User: How does this antibody Fv sit on its target, protein YffB?
Target: MLLTVFGIPNCDTVKKARRWLDERGVAYRFHDVRKDGLDAARLQGWIDAVGWEKLLNKAGTTFRKLPEAQKEGLDAAAAKALMLEQPAMIRRPVVEAGGEISVGFSAADWQARFAA
Starting design: VH: QVQLVQSGAEVKKPGSSVKVSCKASGGTSDGYTISWVRQAPGQGLEWMGWINSVNGITNYAQKFQGRVIITADESSNTAYMELNSLKSEDTAVYYCAKRELVLVVTSGITSIAGLAIWGQGTMVTVSS VL: DIVLTQTPLSLPVSLGDQASISCRSSQSLVDKYGITYLHWYLQKPGQSPKLLIYKVSNRFSGVPDRFSGSGSGTDFTLKISRVEAEDLGVYFCSQTVQEGRRTFGAGTKLELK

Backbone model:
Amino acid sequence: MLLTVFGIPNCDTVKKARRWLDERGVAYRFHDVRKDGLDAARLQGWIDAVGWEKLLNKAGTTFRKLPEAQKEGLDAAAAKALMLEQPAMIRRPVVEAGGEISVGFSAADWQARFAA
Amino acid sequence: QVQLVQSGAEVKKPGSSVKVSCKASGGTSDGYTISWVRQAPGQGLEWMGWINSVNGITNYAQKFQGRVIITADESSNTAYMELNSLKSEDTAVYYCAKRELVLVVTSGITSIAGLAIWGQGTMVTVSS
Amino acid sequence: DIVLTQTPLSLPVSLGDQASISCRSSQSLVDKYGITYLHWYLQKPGQSPKLLIYKVSNRFSGVPDRFSGSGSGTDFTLKISRVEAEDLGVYFCSQTVQEGRRTFGAGTKLELK
Repeated sequence: MLLTVFGIPNCDTVKKARRWLDERGVAYRFHDVRKDGLDAARLQGWIDAVGWEKLLNKAGTTFRKLPEAQKEGLDAAAAKALMLEQPAMIRRPVVEAGGEISVGFSAADWQARFAA
Repeated sequence: QVQLVQSGAEVKKPGSSVKVSCKASGGTSDGYTISWVRQAPGQGLEWMGWINSVNGITNYAQKFQGRVIITADESSNTAYMELNSLKSEDTAVYYCAKRELVLVVTSGITSIAGLAIWGQGTMVTVSS
Repeated sequence: DIVLTQTPLSLPVSLGDQASISCRSSQSLVDKYGITYLHWYLQKPGQSPKLLIYKVSNRFSGVPDRFSGSGSGTDFTLKISRVEAEDLGVYFCSQTVQEGRRTFGAGTKLELK
């Protein structure tokens, strides 16, 4: 069972999360969702686990720049399509292992879960 | 479950170097942090350092800084510990070891604090 | 480095005895989140060390409930409620409060009288 951290490497939160893991010798593989893409089945699995509302970052500039027609009346299918088209709309990091996922970085939570 | 298999025993002369291997198998091949711990005959345990096999970041115990080089080959799932300028005091069993990830229903993925998985050990004897 | 002092260094027992092993740290092993990083290992003759207890009191998978750990701050204890032959060997405490860096106590040899 291996930790995989999904995100965009230049994101401040992702950089903080990766530095946190590196400093503590916590092994993980990084997946750049923008550069390397994101499999639709994997994203569906995330939506099934935590819901599209927790994954879609409506506060980010990428979402806010969308035409108003695309922002109205969102459901799971529409949110999935947006996130596949522009992975920058996915809240990050997403941490995956053994079919479980979590969204976001919390030093207190990660200390309890991952610190030596 | 991951298993750690180490290279065989070695006999070395003072002033030489030794390189011990530790191959991980039986799990996903990606992303292990491997620690090295040694034990002189009849003595306690002494942590030497660790390596993150994915990004190559190392952390060495101060005692071994400058003499130990820990490396990893991700493609073969093998970590290496090289100890230089050997002295008779370096005669010991050298272990590789790692932590274990577990799934806790209420907390999700959790890493066990402590070294849960150990290699079989490699005896290194330094004598003239 | 953080020094761990174990007492006693040798503990002779009869099978069925209760055993108690102490580990004292030169510094607090508690982090800013209140988590304590003290672990226990058993090394049986001719074998690699095995993790028994992590973070003071959590038994590792497969470890019998006759093993228990306790303590806080700098003072820690491993107890075996009823010693069995398979429990003989050397017990080490270990700490990791300094983020992935480890030190070990000198060990306590549990042996038959």

Reply: Nothing here has been made or tested; structures and outcomes alike are computed. Numbering runs sequentially along each chain, and residues without a VH or VL label are the target's. VH covers the stretch from Asp22 to Arg29, and its CDR-H3 reaches Met1, Glu100 and Arg113. VL lies along the C-terminal helix and tail, from Ala107 to Ala116.

User: What happens with VH threonine 28 to valine and VL tyrosine 37 to tryptophan?

Reply: VH Thr28 grazes Met1 and Leu2, while VL Tyr37 hydrogen-bonds to Gln111 and rests on Ala115 and Ala116. Predicted affinity increases, making this candidate the running best. The valine makes no lasting contact; the tryptophan packs against all the tyrosine's partners. Broader packing may outweigh the lost bond, though neither substitution is isolated.

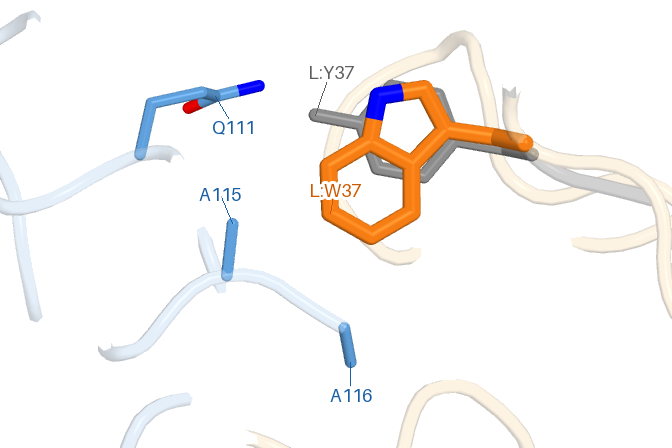
VL tyrosine 37 to tryptophan, with the old side chain gray, the new one orange, and target Gln111, Ala115 and Ala116 blue. Here and below, any dashes link polar atoms that lie close in one sampled model; some don't hold up in repeat predictions, and the text doesn't count them.

User: And VH valine 102 to isoleucine?

Reply: This CDR-H3 valine only brushes Met1. The substitution is predicted to be beneficial and is kept. The isoleucine has no steady partner, but VH Leu101 shifts from Leu3 to Met1, and VH Ser111 gains a backbone bond to Ala112, so the effect may come through loop shape.

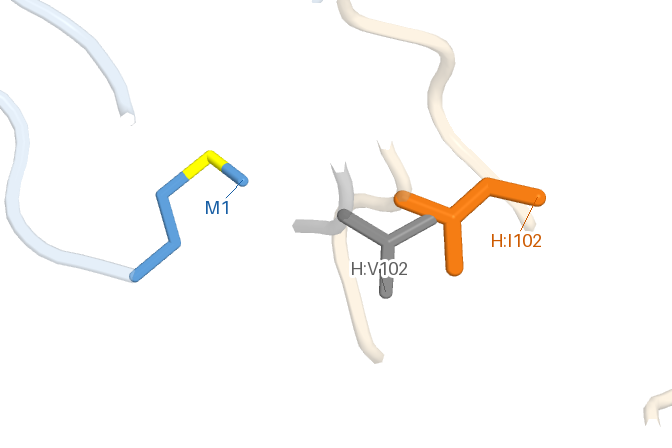
VH valine 102 to isoleucine, near Met1.

User: What about VL glutamate 99 to tyrosine with VL glycine 100 to proline?

Reply: In CDR-L3, the glutamate forms a salt bridge with Arg24, and the glycine skims Arg24 and Ala116. This candidate is expected to be a much weaker binder and is dropped. Its placement is unreliable, so lost charge pairing and a stiffened loop are only possible explanations.

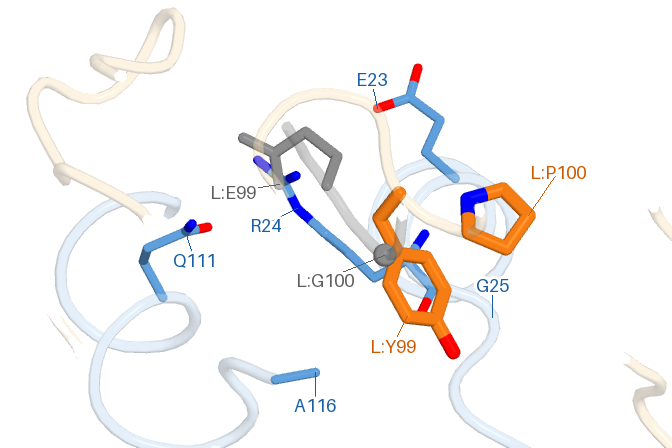
VL glutamate 99 to tyrosine and glycine 100 to proline, near Glu23, Arg24 and Ala116.

User: How about VH arginine 99 to tryptophan with VL threonine 96 to asparagine?

Reply: The arginine bonds to the Phe114 backbone and lies against Ala116, which the threonine scarcely reaches. The pair is predicted to be neutral, so the running best stands. The tryptophan packs against Val26 and Ala116, and the asparagine bonds to the Ala116 backbone, perhaps offsetting what is lost.

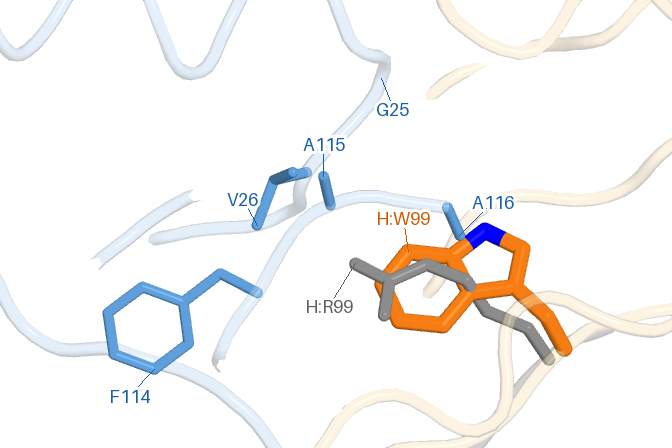
VH arginine 99 to tryptophan, near Val26, Phe114 and Ala116.

User: VH serine 111 to histidine, together with VL tryptophan 37 to leucine?

Reply: The serine touches Phe114 and bonds to the backbone of Ala112, Arg113 and Ala115; the tryptophan covers Gln111 and Ala115. A stronger binder is expected, and both are carried forward. The histidine rests on Arg113 and the leucine on Ala115. Those reduced contacts don't explain the gain, but VH Arg99 now bonds to the Arg24 and Gly25 backbone, suggesting a favorable rearrangement.

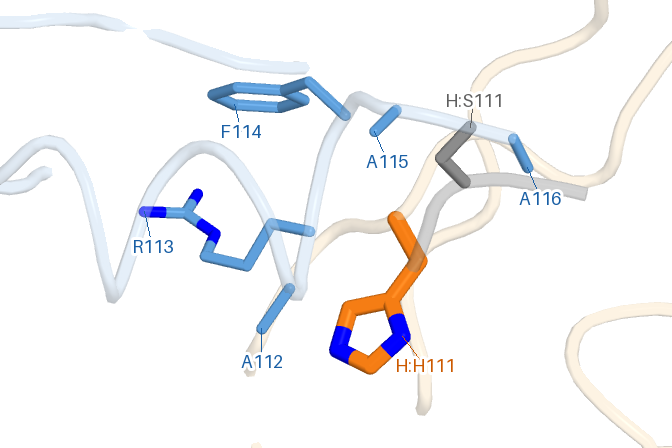
VH serine 111 to histidine, beside Ala112 through Ala116.

User: What of VH isoleucine 109 to phenylalanine and VH isoleucine 112 to valine?

Reply: VH Ile109 leans on Arg113. VH Ile112 packs against Val26 and Phe114 and shares a backbone bond with Arg113. Predicted affinity decreases sharply, and neither is kept. The phenylalanine reaches Ala97, Gly98 and Glu100, but the shorter valine loses its hold, and VH Arg99 leaves Arg24 and Gly25. A hydrophobic anchor may have been lost.

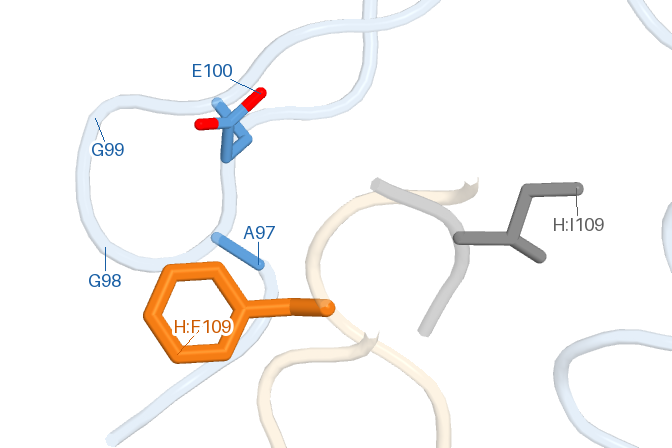
VH isoleucine 109 to phenylalanine, near Ala97, Gly98 and Glu100, with the old binder laid onto the new pose.

User: And VH glycine 31 to histidine with VL glycine 100 to tyrosine?

Reply: The VH glycine, in CDR-H1, lightly touches Leu2, Ala27 and Arg29; the VL glycine grazes Glu23 and Arg24. The pair is predicted to be strongly deleterious and is set aside. No dependable pose emerges, though either ring could crowd the target or strain its loop.

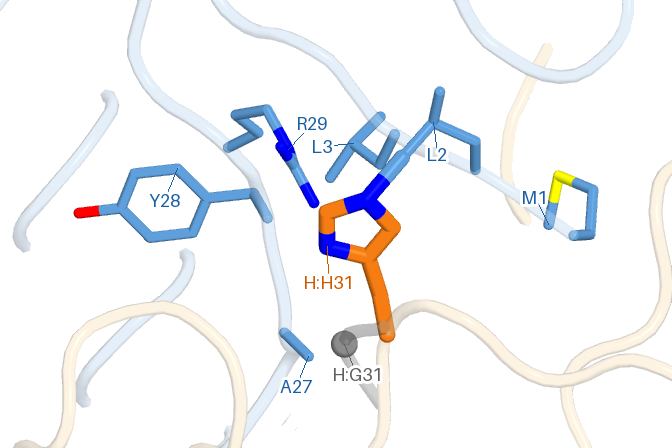
VH glycine 31 to histidine, near Leu2, Ala27 and Arg29.

User: What does VH threonine 33 to valine do?

Reply: The threonine sits against Gly25 and bonds to its backbone. Predicted affinity is essentially unchanged, and the threonine stays. Valine, similar in shape but lacking the hydroxyl, packs against Gly25 and Ala27, so fit may matter more here than the bond.

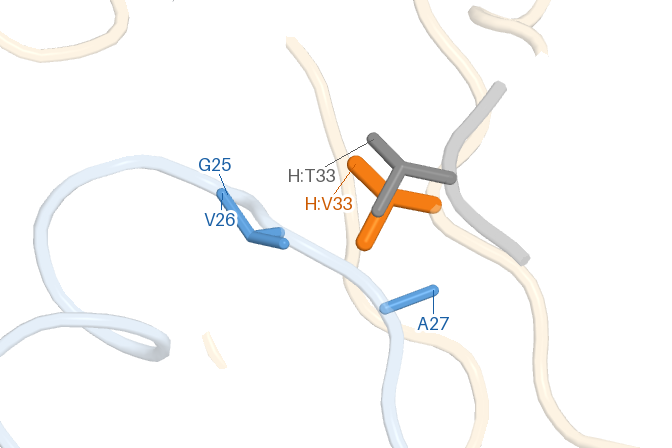
VH threonine 33 to valine, beside Gly25, Val26 and Ala27.

User: How about VH glycine 31 to valine with VL isoleucine 35 to histidine?

Reply: The glycine lies near Leu2, Ala27 and Arg29, and the isoleucine rests on Ala112. A far weaker binder is expected, so the running best holds. The pose is too uncertain to read; crowding at the glycine site or a polar ring against Ala112 could be responsible.

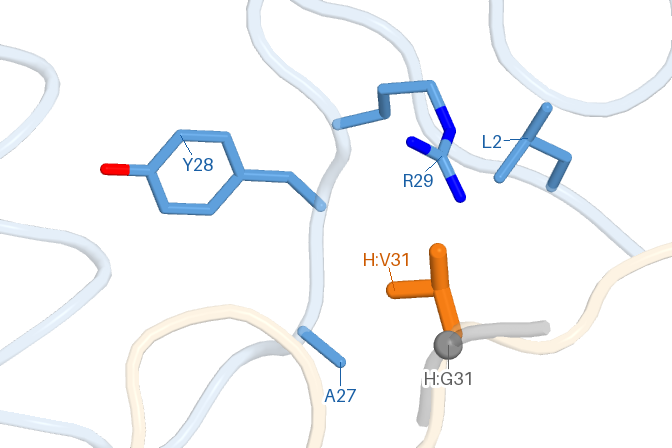
VH glycine 31 to valine, near Leu2, Ala27 and Arg29.

User: VH asparagine 52 to histidine, plus VL arginine 102 to isoleucine?

Reply: The asparagine contacts Ala27, and the arginine bonds to the backbone of Ala116. Predicted affinity decreases steeply, and the candidate is discarded. The histidine keeps Ala27 and adds a bond to the Val26 backbone, but the isoleucine loses touch with the target, and VH Glu74 loses its salt bridge to Arg29. These polar losses plausibly dominate.

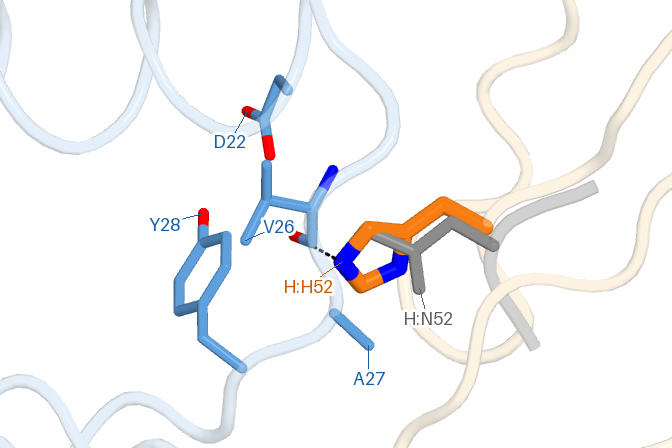
VH asparagine 52 to histidine, near Val26 and Ala27.

User: What about VH glycine 31 to tyrosine and VH glycine 108 to arginine?

Reply: The former skims Leu2, Ala27 and Arg29, the latter Glu100. This is predicted to be highly deleterious and is not kept. There is no trustworthy pose. Histidine, valine and tyrosine at VH 31 all accompany large predicted losses, suggesting a need for glycine, although each comes with another substitution.

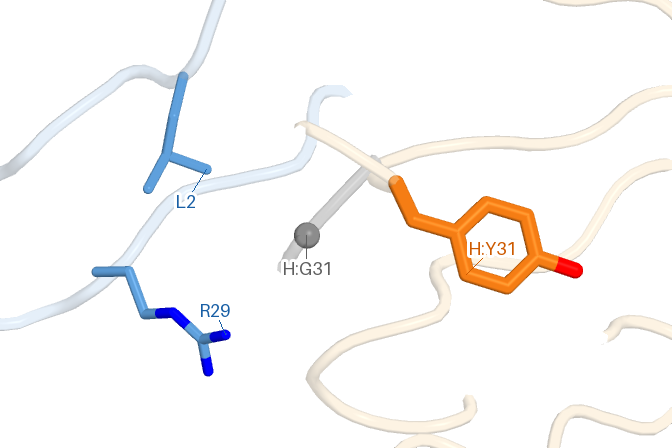
VH glycine 31 to tyrosine, near Leu2 and Arg29, with the variant laid onto the earlier design's pose.

User: And VH arginine 99 to glutamine with VH histidine 111 to threonine?

Reply: The arginine bonds to the Arg24 and Gly25 backbone, and the histidine lies against Arg113. The candidate is expected to be a weaker binder and is dropped. The threonine keeps that packing and bonds to the Arg113 backbone, but the glutamine hardly reaches Gly25 or Ala116. Since tryptophan is tolerated in an earlier pair, this site may need a large side chain.

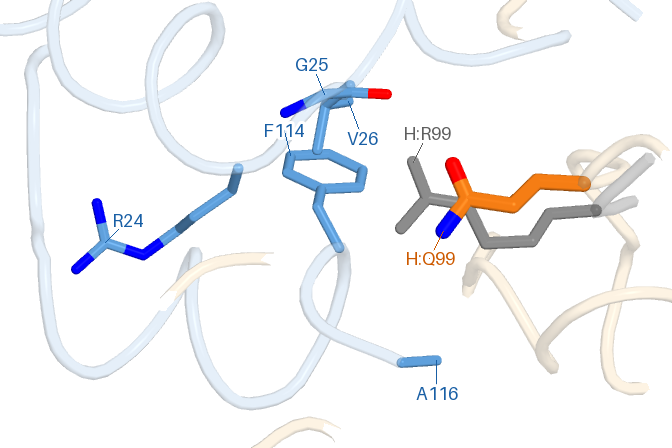
VH arginine 99 to glutamine, near Arg24, Gly25 and Ala116.

User: What of VL glutamate 99 to lysine and VL arginine 101 to lysine?

Reply: The glutamate pairs with Arg24 but sits near the like-charged Glu23; the arginine has no steady partner. Predicted affinity increases, giving a new running best. VL Lys99 packs against Glu23 and Arg24, forming a salt bridge with the former despite the latter's positive charge. VL Lys101 stays unengaged, so the charge reversal is the likelier cause.

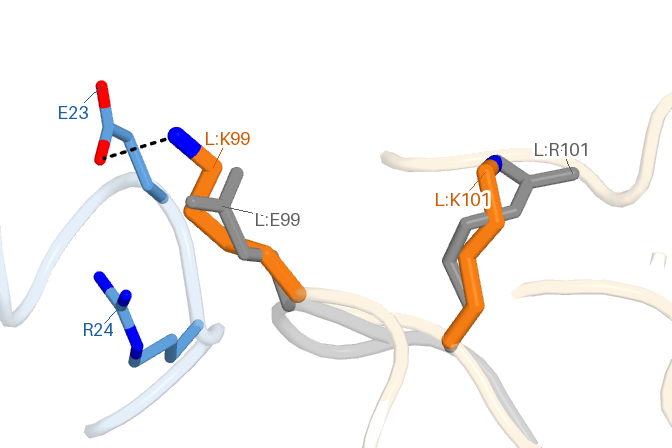
VL glutamate 99 to lysine and arginine 101 to lysine, with Glu23 and Arg24.

User: And VH threonine 110 to serine with VL lysine 99 to glutamate?

Reply: The threonine packs against Ala97 and Glu100 and bonds to both and to Arg113; the lysine pairs with Glu23. The combination is predicted to be deleterious and is not adopted. Serine loses the packing and side-chain bond to Glu100, while glutamate regains Arg24 but again faces Glu23. Either could contribute.

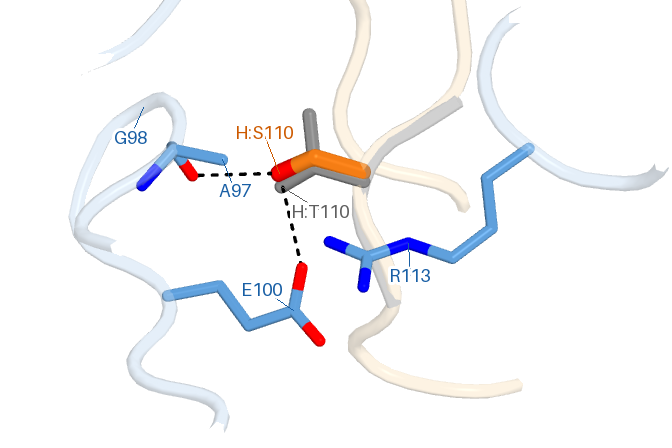
VH threonine 110 to serine, near Ala97, Glu100 and Arg113.

User: Which design is best overall?

Reply: The one carrying VH Val28, Ile102 and His111 with VL Leu37, Lys99 and Lys101. Its predicted affinity is far above the start's, and its interface is confidently modelled.
Final design: VH: QVQLVQSGAEVKKPGSSVKVSCKASGGVSDGYTISWVRQAPGQGLEWMGWINSVNGITNYAQKFQGRVIITADESSNTAYMELNSLKSEDTAVYYCAKRELILVVTSGITHIAGLAIWGQGTMVTVSS VL: DIVLTQTPLSLPVSLGDQASISCRSSQSLVDKYGITLLHWYLQKPGQSPKLLIYKVSNRFSGVPDRFSGSGSGTDFTLKISRVEAEDLGVYFCSQTVQKGKRTFGAGTKLELK

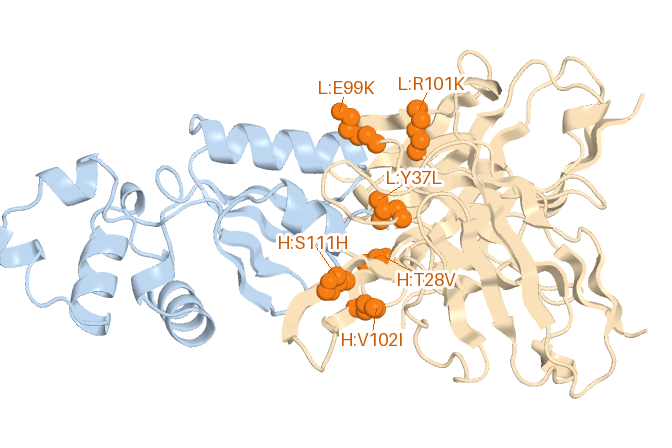
The final complex, with the target pale blue, the binder pale orange, and side chains that differ from the start as orange spheres.

User: What does this target want from a binder?

Reply: The predictions favor a large side chain at VH 99, with arginine reaching the Arg24 and Gly25 backbone, and lysine at VL 99 facing Glu23. They favor isoleucine at VH 112 against Val26 and Phe114, threonine at VH 110 against Ala97 and Glu100, and histidine at VH 111 on Arg113. Along the C-terminus, they favor nonpolar residues at VL 35 and 37 and arginine at VL 102 bonding to Ala116. They disfavor replacing VH Gly31 or VL Gly100 and shortening the CDR-H3 contact residues, though most of this evidence comes from paired substitutions.